# Interface mutations in a minibinder designed against ribonuclease VapC

The starting design is a helical minibinder of 69 residues, modelled with its first and third helices lying against a largely helical surface of the target, ribonuclease VapC.

Target sequence: MIFVDSNVAIDALDPDSPFHGWAQDRLADALDGGVFFNHIVVAELAARAISVEELQRMLDLLRIPVEPLTDEVAFRAGQAFKAWIRNGGRRGALLPDFVIGAHASVNGARVLTRDPRRFRSYFPELDLILPEPTND

Starting binder sequence: GPSPNERDVRRLQRELDAARTRGELRRIERETEAALRGAQRARTDNEFFKGLLIYLLRRFLRVIRNRLA

Structure prediction before any mutation:
Amino acid sequence: MIFVDSNVAIDALDPDSPFHGWAQDRLADALDGGVFFNHIVVAELAARAISVEELQRMLDLLRIPVEPLTDEVAFRAGQAFKAWIRNGGRRGALLPDFVIGAHASVNGARVLTRDPRRFRSYFPELDLILPEPTND
Amino acid sequence: GPSPNERDVRRLQRELDAARTRGELRRIERETEAALRGAQRARTDNEFFKGLLIYLLRRFLRVIRNRLA
């Protein structure tokens, strides 16, 4: 099971992204083995929709299950947030990355992402699917 | 409302879901290739949604070609 991170979903649908081809190929491969989102990812897709109806059509076409957040996911996210504040993070709203990392962790899912830094500090247990390094 | 390209994608998805024979798969492959060319050339107010339709058409071709292999 693979959690599809927001940046990969967005890159797969954005022809101007430098990661577009990689994201399309990885999302297509992942769909064969089982994938999911949550509403954090849906909210980021919604920024590119003109209405709730268009967003609903996008989600219906993608056929990616949107899994509900549970108390266990919320607890793991809260613990990561607590640790982040203890380490000098700014007090404020819970970061979306903590919810995404917690959801993948609780479900025992791998994470399809191009940004490992979002997860490694507070979710070291996650197995990440990353793009190949570039020699720029 | 749904564009002609979106209606084509939805029709092709349903046909691919129902396809059982190599003849059906080859017909859907040809129609998907034509739909992909049309979607790539289309002008749109939402380039992100166009990207979704192109992604799906490419995925349909991948699925069809794997089943025909």

All complex structures, and the effects on binding inferred from them, are computed rather than measured.

Binder helix 3 supplies the hydrophobic centre of the interface. Its Phe48, Phe49, Leu52, Tyr55 and Leu56 cover a target patch that includes Leu13, Leu27, Leu31, Met58, Leu61 and Leu62. Further along, binder Arg58 hydrogen bonds to target Gln24, Arg59 rests on target Leu31, and Arg62 pairs with target Asp29. From binder helix 1, Glu6, Arg10 and Asp17 form salt bridges with target Arg57, Asp60 and Arg63, respectively. Each mutant is made from, and compared with, the best design so far.

## 1. Asp8 to Glu and Asn46 to Asp

These mutations are predicted to leave binding much as it is. Binder position 8 makes no lasting contact in either form. Binder Asn46, in a loop, hydrogen bonds to target Glu54 and the backbone of target Arg48, whereas Asp46 loses these bonds and puts a negative charge near Glu54. New contacts elsewhere, including a salt bridge from binder Arg62 to target Asp25, may compensate. The starting design is retained.

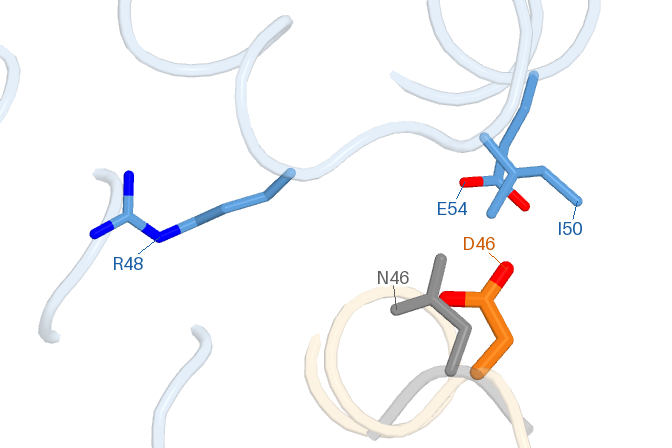
Binder Asn46 to Asp, with the old side chain in gray, the new one in orange, and target Arg48, Ile50 and Glu54 in blue. Each close-up shows one of several predicted models, with close polar atoms joined by dashes; only those that persist from model to model count as bonds in the text.

## 2. Asn5 to His and Arg59 to Tyr

For this mutant, the predicted strength of binding grows. Neither residue at binder position 5 steadily touches the target. Binder Tyr59 keeps the arginine's contact with target Leu31, extends onto Ala28 and hydrogen bonds to Asp32. A ring tipped with a hydroxyl plausibly suits this border between nonpolar and acidic surface, although its effect is not isolated. Binder Arg62 also gains a salt bridge to target Asp32, and binder Tyr55 a hydrogen bond to the backbone of target Ala28. Both mutations are carried forward.

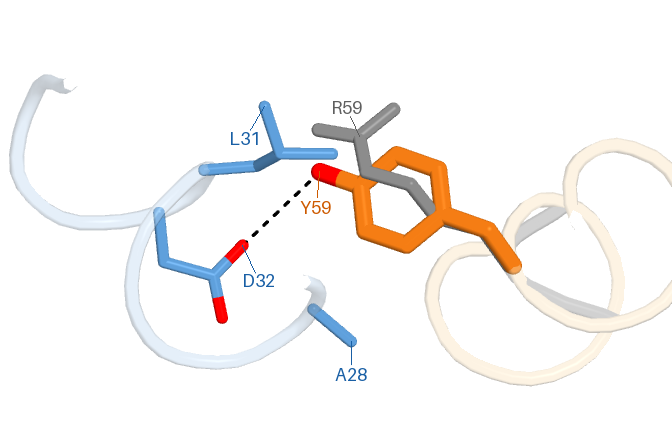
Binder Arg59 to Tyr beside target Ala28, Leu31 and Asp32.

## 3. Pro2 to Gln and Leu56 to Tyr

If the binder takes on these mutations, its engagement with the target is expected to be severely impaired. Binder Pro2 only grazes target Arg57, while Leu56 sits against target Leu61. The mutant cannot be placed reliably on the target, so its contacts are unknown. Tyrosine may be too bulky for position 56. Neither mutation is kept.

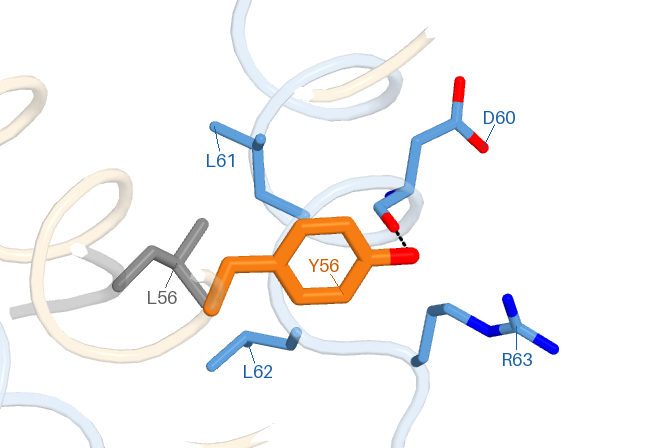
Binder Leu56 to Tyr with target Asp60, Leu61, Leu62 and Arg63.

## 4. Leu53 to Phe and Leu56 to Trp

Modelled binding deteriorates sharply after these mutations. Both binder leucines lie by target Leu61, with Leu53 only brushing it, and no dependable bound arrangement emerges once they are replaced. Large rings may crowd the helix away from the target, a reading that also fits mutant 3. The leucines stay.

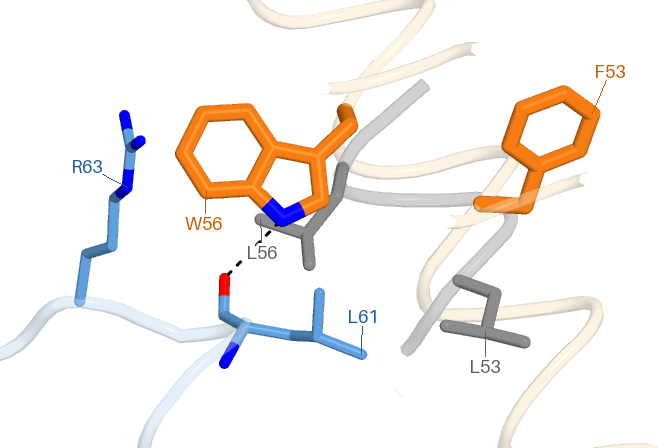
Binder Leu56 to Trp and Leu53 to Phe near target Leu61 and Arg63.

## 5. Tyr55 to Phe and Asn66 to Arg

This pair is predicted to enhance affinity. Binder Phe55 keeps the tyrosine's packing against target Leu13, Gln24, Leu27 and Leu31, and trades the hydrogen bond to target Ala28 for nonpolar contact there. Binder Asn66 has no stable partner, but the longer, positive Arg66 forms a salt bridge with target Asp32. A fully nonpolar ring in a leucine-rich site and an added charge pair could each contribute. Both mutations enter the best design so far.

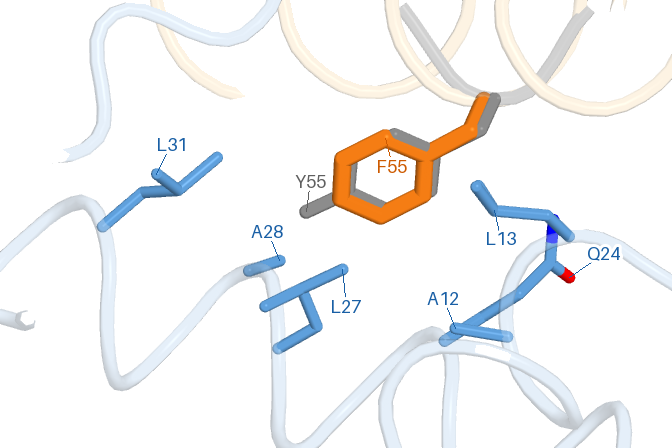
Binder Tyr55 to Phe among target Leu13, Gln24, Leu27, Ala28 and Leu31.

## 6. Ala34 to Arg and Asn46 to Asp

With these mutations, the binder's computed hold on the target is essentially unchanged. Position 34, on binder helix 2, has no persistent target contact before or after. Binder Asp46 again gives up the asparagine's hydrogen bonds and sits near the like charge of target Glu54. Together with mutant 1, this suggests that those loop bonds contribute little. Neither mutation is adopted.

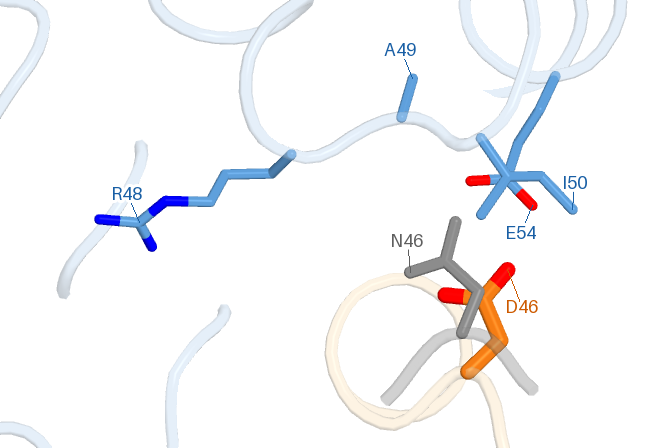
Binder Asn46 to Asp alongside target Arg48, Ala49, Ile50 and Glu54.

## 7. Gln13 to Glu and Leu52 to Arg

The predicted effect of this pair is to weaken binding greatly. Binder Gln13 hydrogen bonds to the backbone of target Leu61 and leans on Arg63, while binder Leu52 nestles among target Leu13, Met58, Leu61 and Leu62. The mutant yields no trustworthy complex. Burying an arginine's charge in that hydrophobic cluster is the likelier cause, and both mutations are discarded.

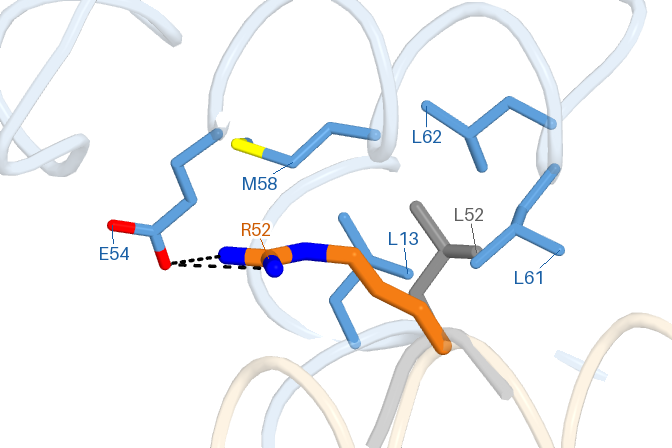
Binder Leu52 to Arg amid target Leu13, Glu54, Met58, Leu61 and Leu62.

## 8. Glu6 to Asp and Asp17 to Phe

For this mutant, the computed strength of binding shrinks. Binder Asp6, though shorter than glutamate, preserves the salt bridge to target Arg57. Binder Phe17 loses the aspartate's bridge to target Arg63 and finds no steady contact in its place. That loss may explain the decline, though shortening residue 6 could also matter. The pair is not kept.

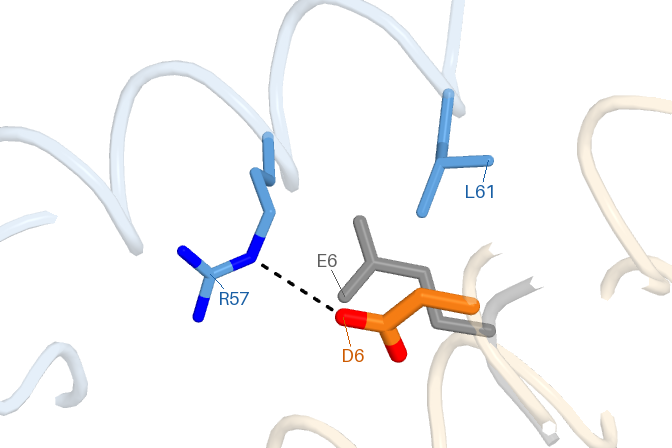
Binder Glu6 to Asp next to target Arg57 and Leu61.

## 9. Phe55 to Met and Arg62 to Lys

If the binder adopts these mutations, its engagement is predicted to be heavily impaired. Binder Met55 still meets target Leu13, Gln24 and Leu27 but misses Ala28 and Leu31. Binder Arg62 lies on target Ala28 and bridges Asp29 and Asp32, whereas Lys62 leaves Ala28 and pairs with target Asp25 and Asp29. Since the charge is conserved, lost packing is a plausible cause. The best design so far stands.

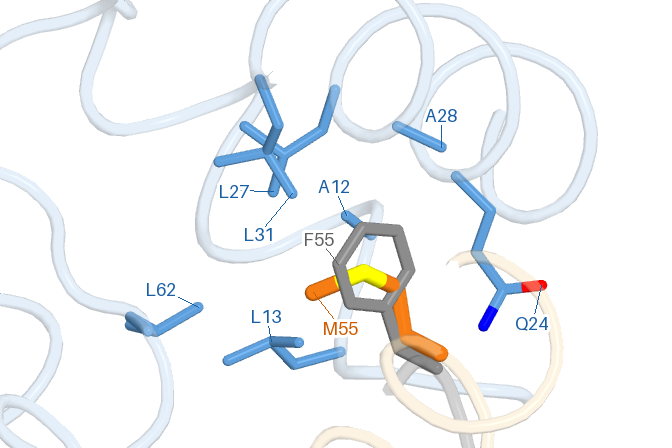
Binder Phe55 to Met with target Leu13, Gln24, Leu27, Ala28 and Leu31.

## 10. Gln13 to Glu and Arg62 to Tyr

Predicted binding deteriorates steeply after these mutations. Binder Glu13 stays against target Arg63 and adds a salt bridge to it, but loses the hydrogen bond to the backbone of target Leu61. Binder Tyr62 replaces the salt bridges to target Asp29 and Asp32 with hydrogen bonds and no longer covers Ala28. The acidic patch may need a positive partner more than the interface gains from the new bridge. Both mutations are dropped.

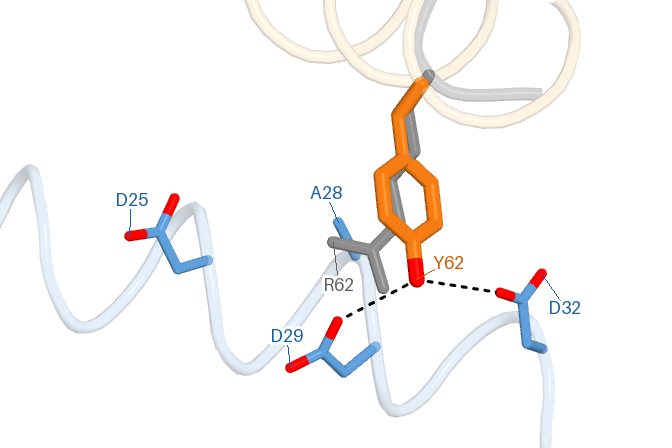
Binder Arg62 to Tyr facing target Asp25, Ala28, Asp29 and Asp32.

## 11. Gln13 to Leu and Arg62 to His

This mutant is predicted to have lower affinity. Binder Leu13 still touches target Arg63, but its side chain cannot hydrogen bond to target Leu61. Binder His62, shorter than arginine and mostly neutral, offers only a hydrogen bond to target Asp32. The result again fits a preference for a long, positive side chain at position 62, with the other mutation a possible contributor. Neither is retained.

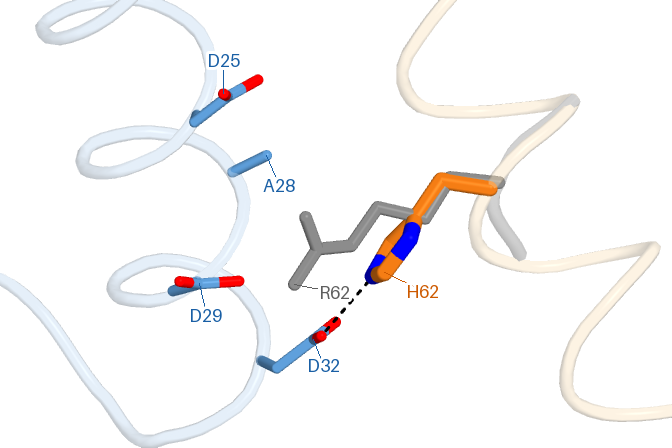
Binder Arg62 to His near target Asp25, Ala28, Asp29 and Asp32.

## 12. Arg10 to Tyr and Tyr59 to Arg

With this pair, the binder's modelled hold loosens. In the best design so far, binder Arg10 touches target Leu61 close to the like charge of Arg57, and tyrosine keeps the contact without the charge. Binder Arg59 forms a salt bridge with target Asp32 and both touches and hydrogen bonds to Leu31, but loses the ring's contact with Ala28. Binder Gln13 also loses its backbone partner. These losses may outweigh the gains, which include extra packing by binder helix 1. The mutant is set aside.

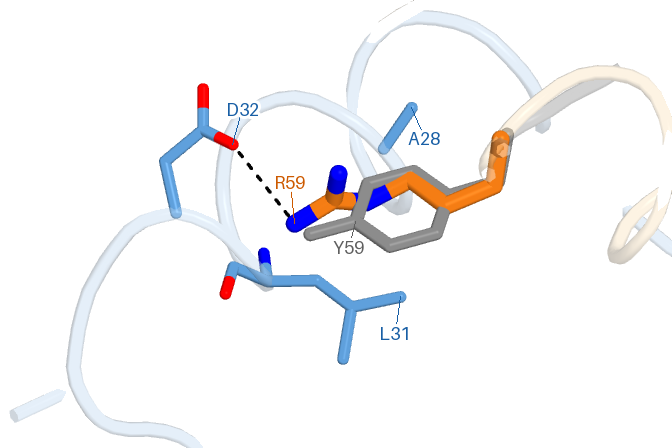
Binder Tyr59 to Arg beside target Ala28, Leu31 and Asp32.

## 13. Gln13 to Arg and Phe55 to Tyr

These mutations are expected to weaken binding. Binder Arg13 keeps the glutamine's contacts but brings a positive charge next to target Arg63. Binder Tyr55 again hydrogen bonds to target Ala28 instead of packing against it, and binder Arg62 loses its bridge to target Asp32. Charge repulsion, the restored hydroxyl or both could be responsible. Neither mutation is carried forward.

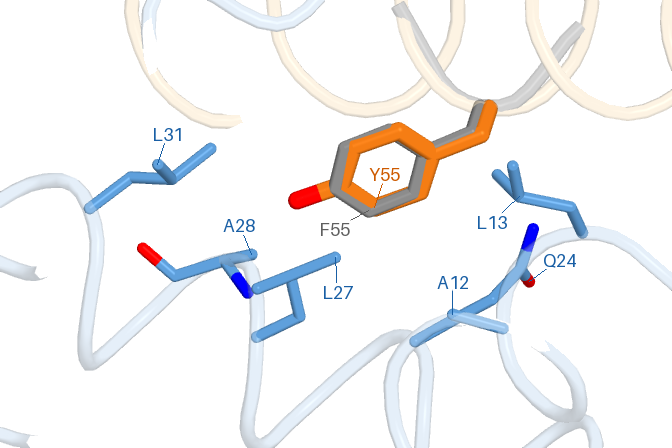
Binder Phe55 to Tyr among target Leu13, Gln24, Leu27, Ala28 and Leu31.

## 14. Gly51 to Thr and Leu52 to Lys

For this mutant, the predicted strength of binding shrinks drastically. Binder Gly51 only skims target Leu13, while binder Leu52 occupies the hydrophobic centre. The mutant's position on the target is too uncertain to assign contacts. As in mutant 7, a charge at position 52 is a likely cause, although threonine could also crowd the site. Both mutations are rejected.

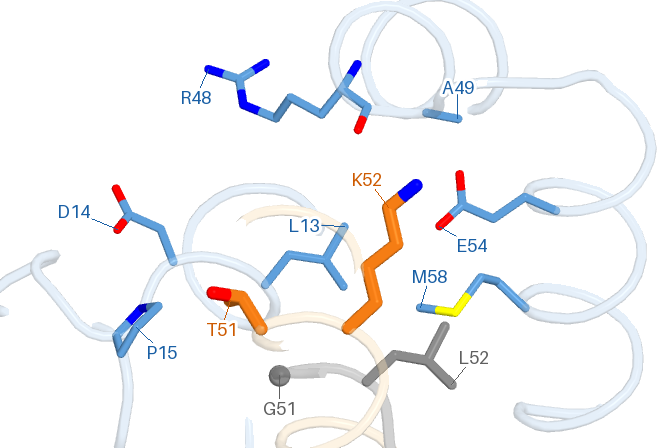
Binder Leu52 to Lys and Gly51 to Thr with target Leu13, Asp14, Arg48, Glu54 and Met58.

## 15. Arg10 to Pro and Arg58 to Tyr

If the binder takes on this pair, its engagement is expected to suffer. Binder Tyr58 exchanges a hydrogen bond to target Gln24 for packing there and a bond to Asp25. Binder Pro10 scarcely reaches target Leu61, and binder Gln13 and Asp17 lose their contacts with the target's Leu61 to Arg63 segment. Proline probably distorts helix 1, at a cost that new contacts between binder Arg62 and target Asp25 do not cover. The best design so far is unchanged.

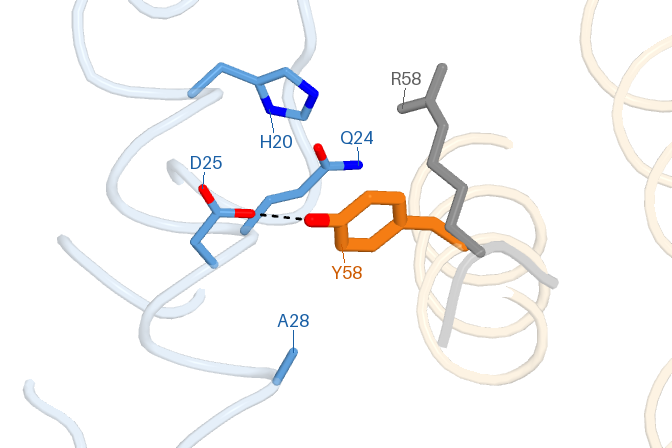
Binder Arg58 to Tyr alongside target His20, Gln24, Asp25 and Ala28.

## 16. Phe55 to Leu and Leu56 to Ile

Computed binding deteriorates greatly after these mutations. Binder Ile56 maintains contact with target Leu61, but binder Leu55 reaches only target Gln24 and Leu27, giving up Leu13, Ala28 and Leu31. Binder Arg58 gains a bridge to target Asp25, while binder Gln13 loses its hydrogen bond and Arg62 its bridge to target Asp32. Leucine appears too small to replace the ring. Neither mutation is kept.

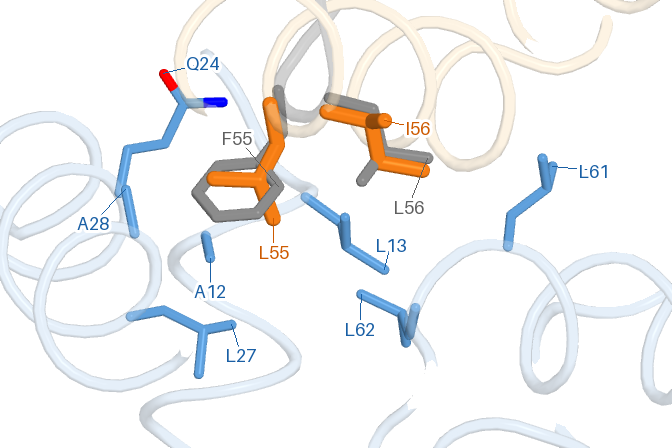
Binder Phe55 to Leu and Leu56 to Ile against target Leu13, Gln24, Leu27, Ala28 and Leu61.

## 17. Phe55 to Leu and Leu56 to Met

This pair is predicted to lower affinity severely. Binder Met56 touches target Leu62 as well as Leu61, yet binder Leu55 again meets only target Gln24 and Leu27, and the polar contacts shift as in mutant 16. A similar result with different residues at position 56 points to the missing ring, though Leu55 is never tested alone. The mutant is discarded.

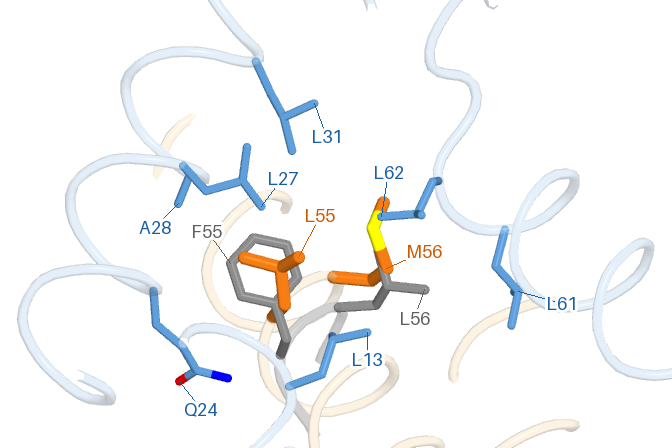
Binder Phe55 to Leu and Leu56 to Met with target Leu13, Gln24, Leu27, Leu31, Leu61 and Leu62.

## The best design and what the target favors

Mutant 5 is the best design overall, with a confidently modelled interface and far better predicted binding than the start. It carries Asn5 to His, Tyr55 to Phe, Arg59 to Tyr and Asn66 to Arg.

Final binder sequence: GPSPHERDVRRLQRELDAARTRGELRRIERETEAALRGAQRARTDNEFFKGLLIFLLRYFLRVIRRRLA

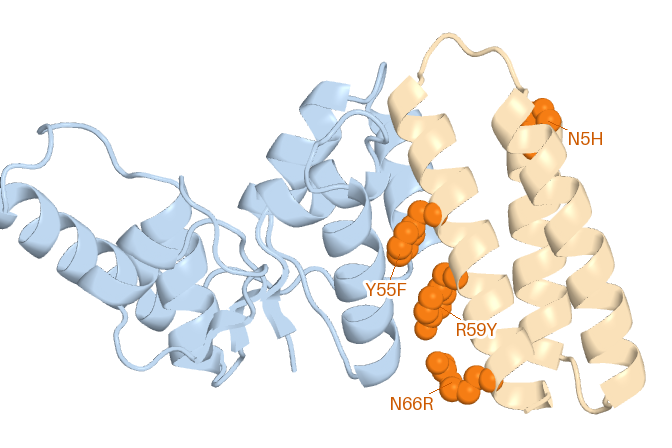
The whole final complex, with the target in pale blue, the binder in pale orange and the side chains that differ from the start as orange spheres.

Because the mutations come in pairs, preferences at single positions are inferences. The predictions favor a closely fitted hydrophobic face on binder helix 3. Phe48 and Phe49, never varied, join Leu52 around target Met58, binder Phe55 spans the patch from target Leu13 to Leu31, and binder Leu56 rests on target Leu61.

Around this core, they favor tyrosine at binder position 59, over target Ala28 and Leu31, and arginines at binder positions 62 and 66, facing the acidic patch of target Asp29 and Asp32. On binder helix 1, they favor acidic residues at 6 and 17, opposite target Arg57 and Arg63, and a neutral hydrogen bond donor at 13.

The changes to avoid in the binder, on these predictions, are a positive charge at 52, large aromatics at 56, smaller nonaromatic residues at 55, replacement of Arg62 and proline within helix 1. Added polar contacts are not expected to make up for lost hydrophobic packing.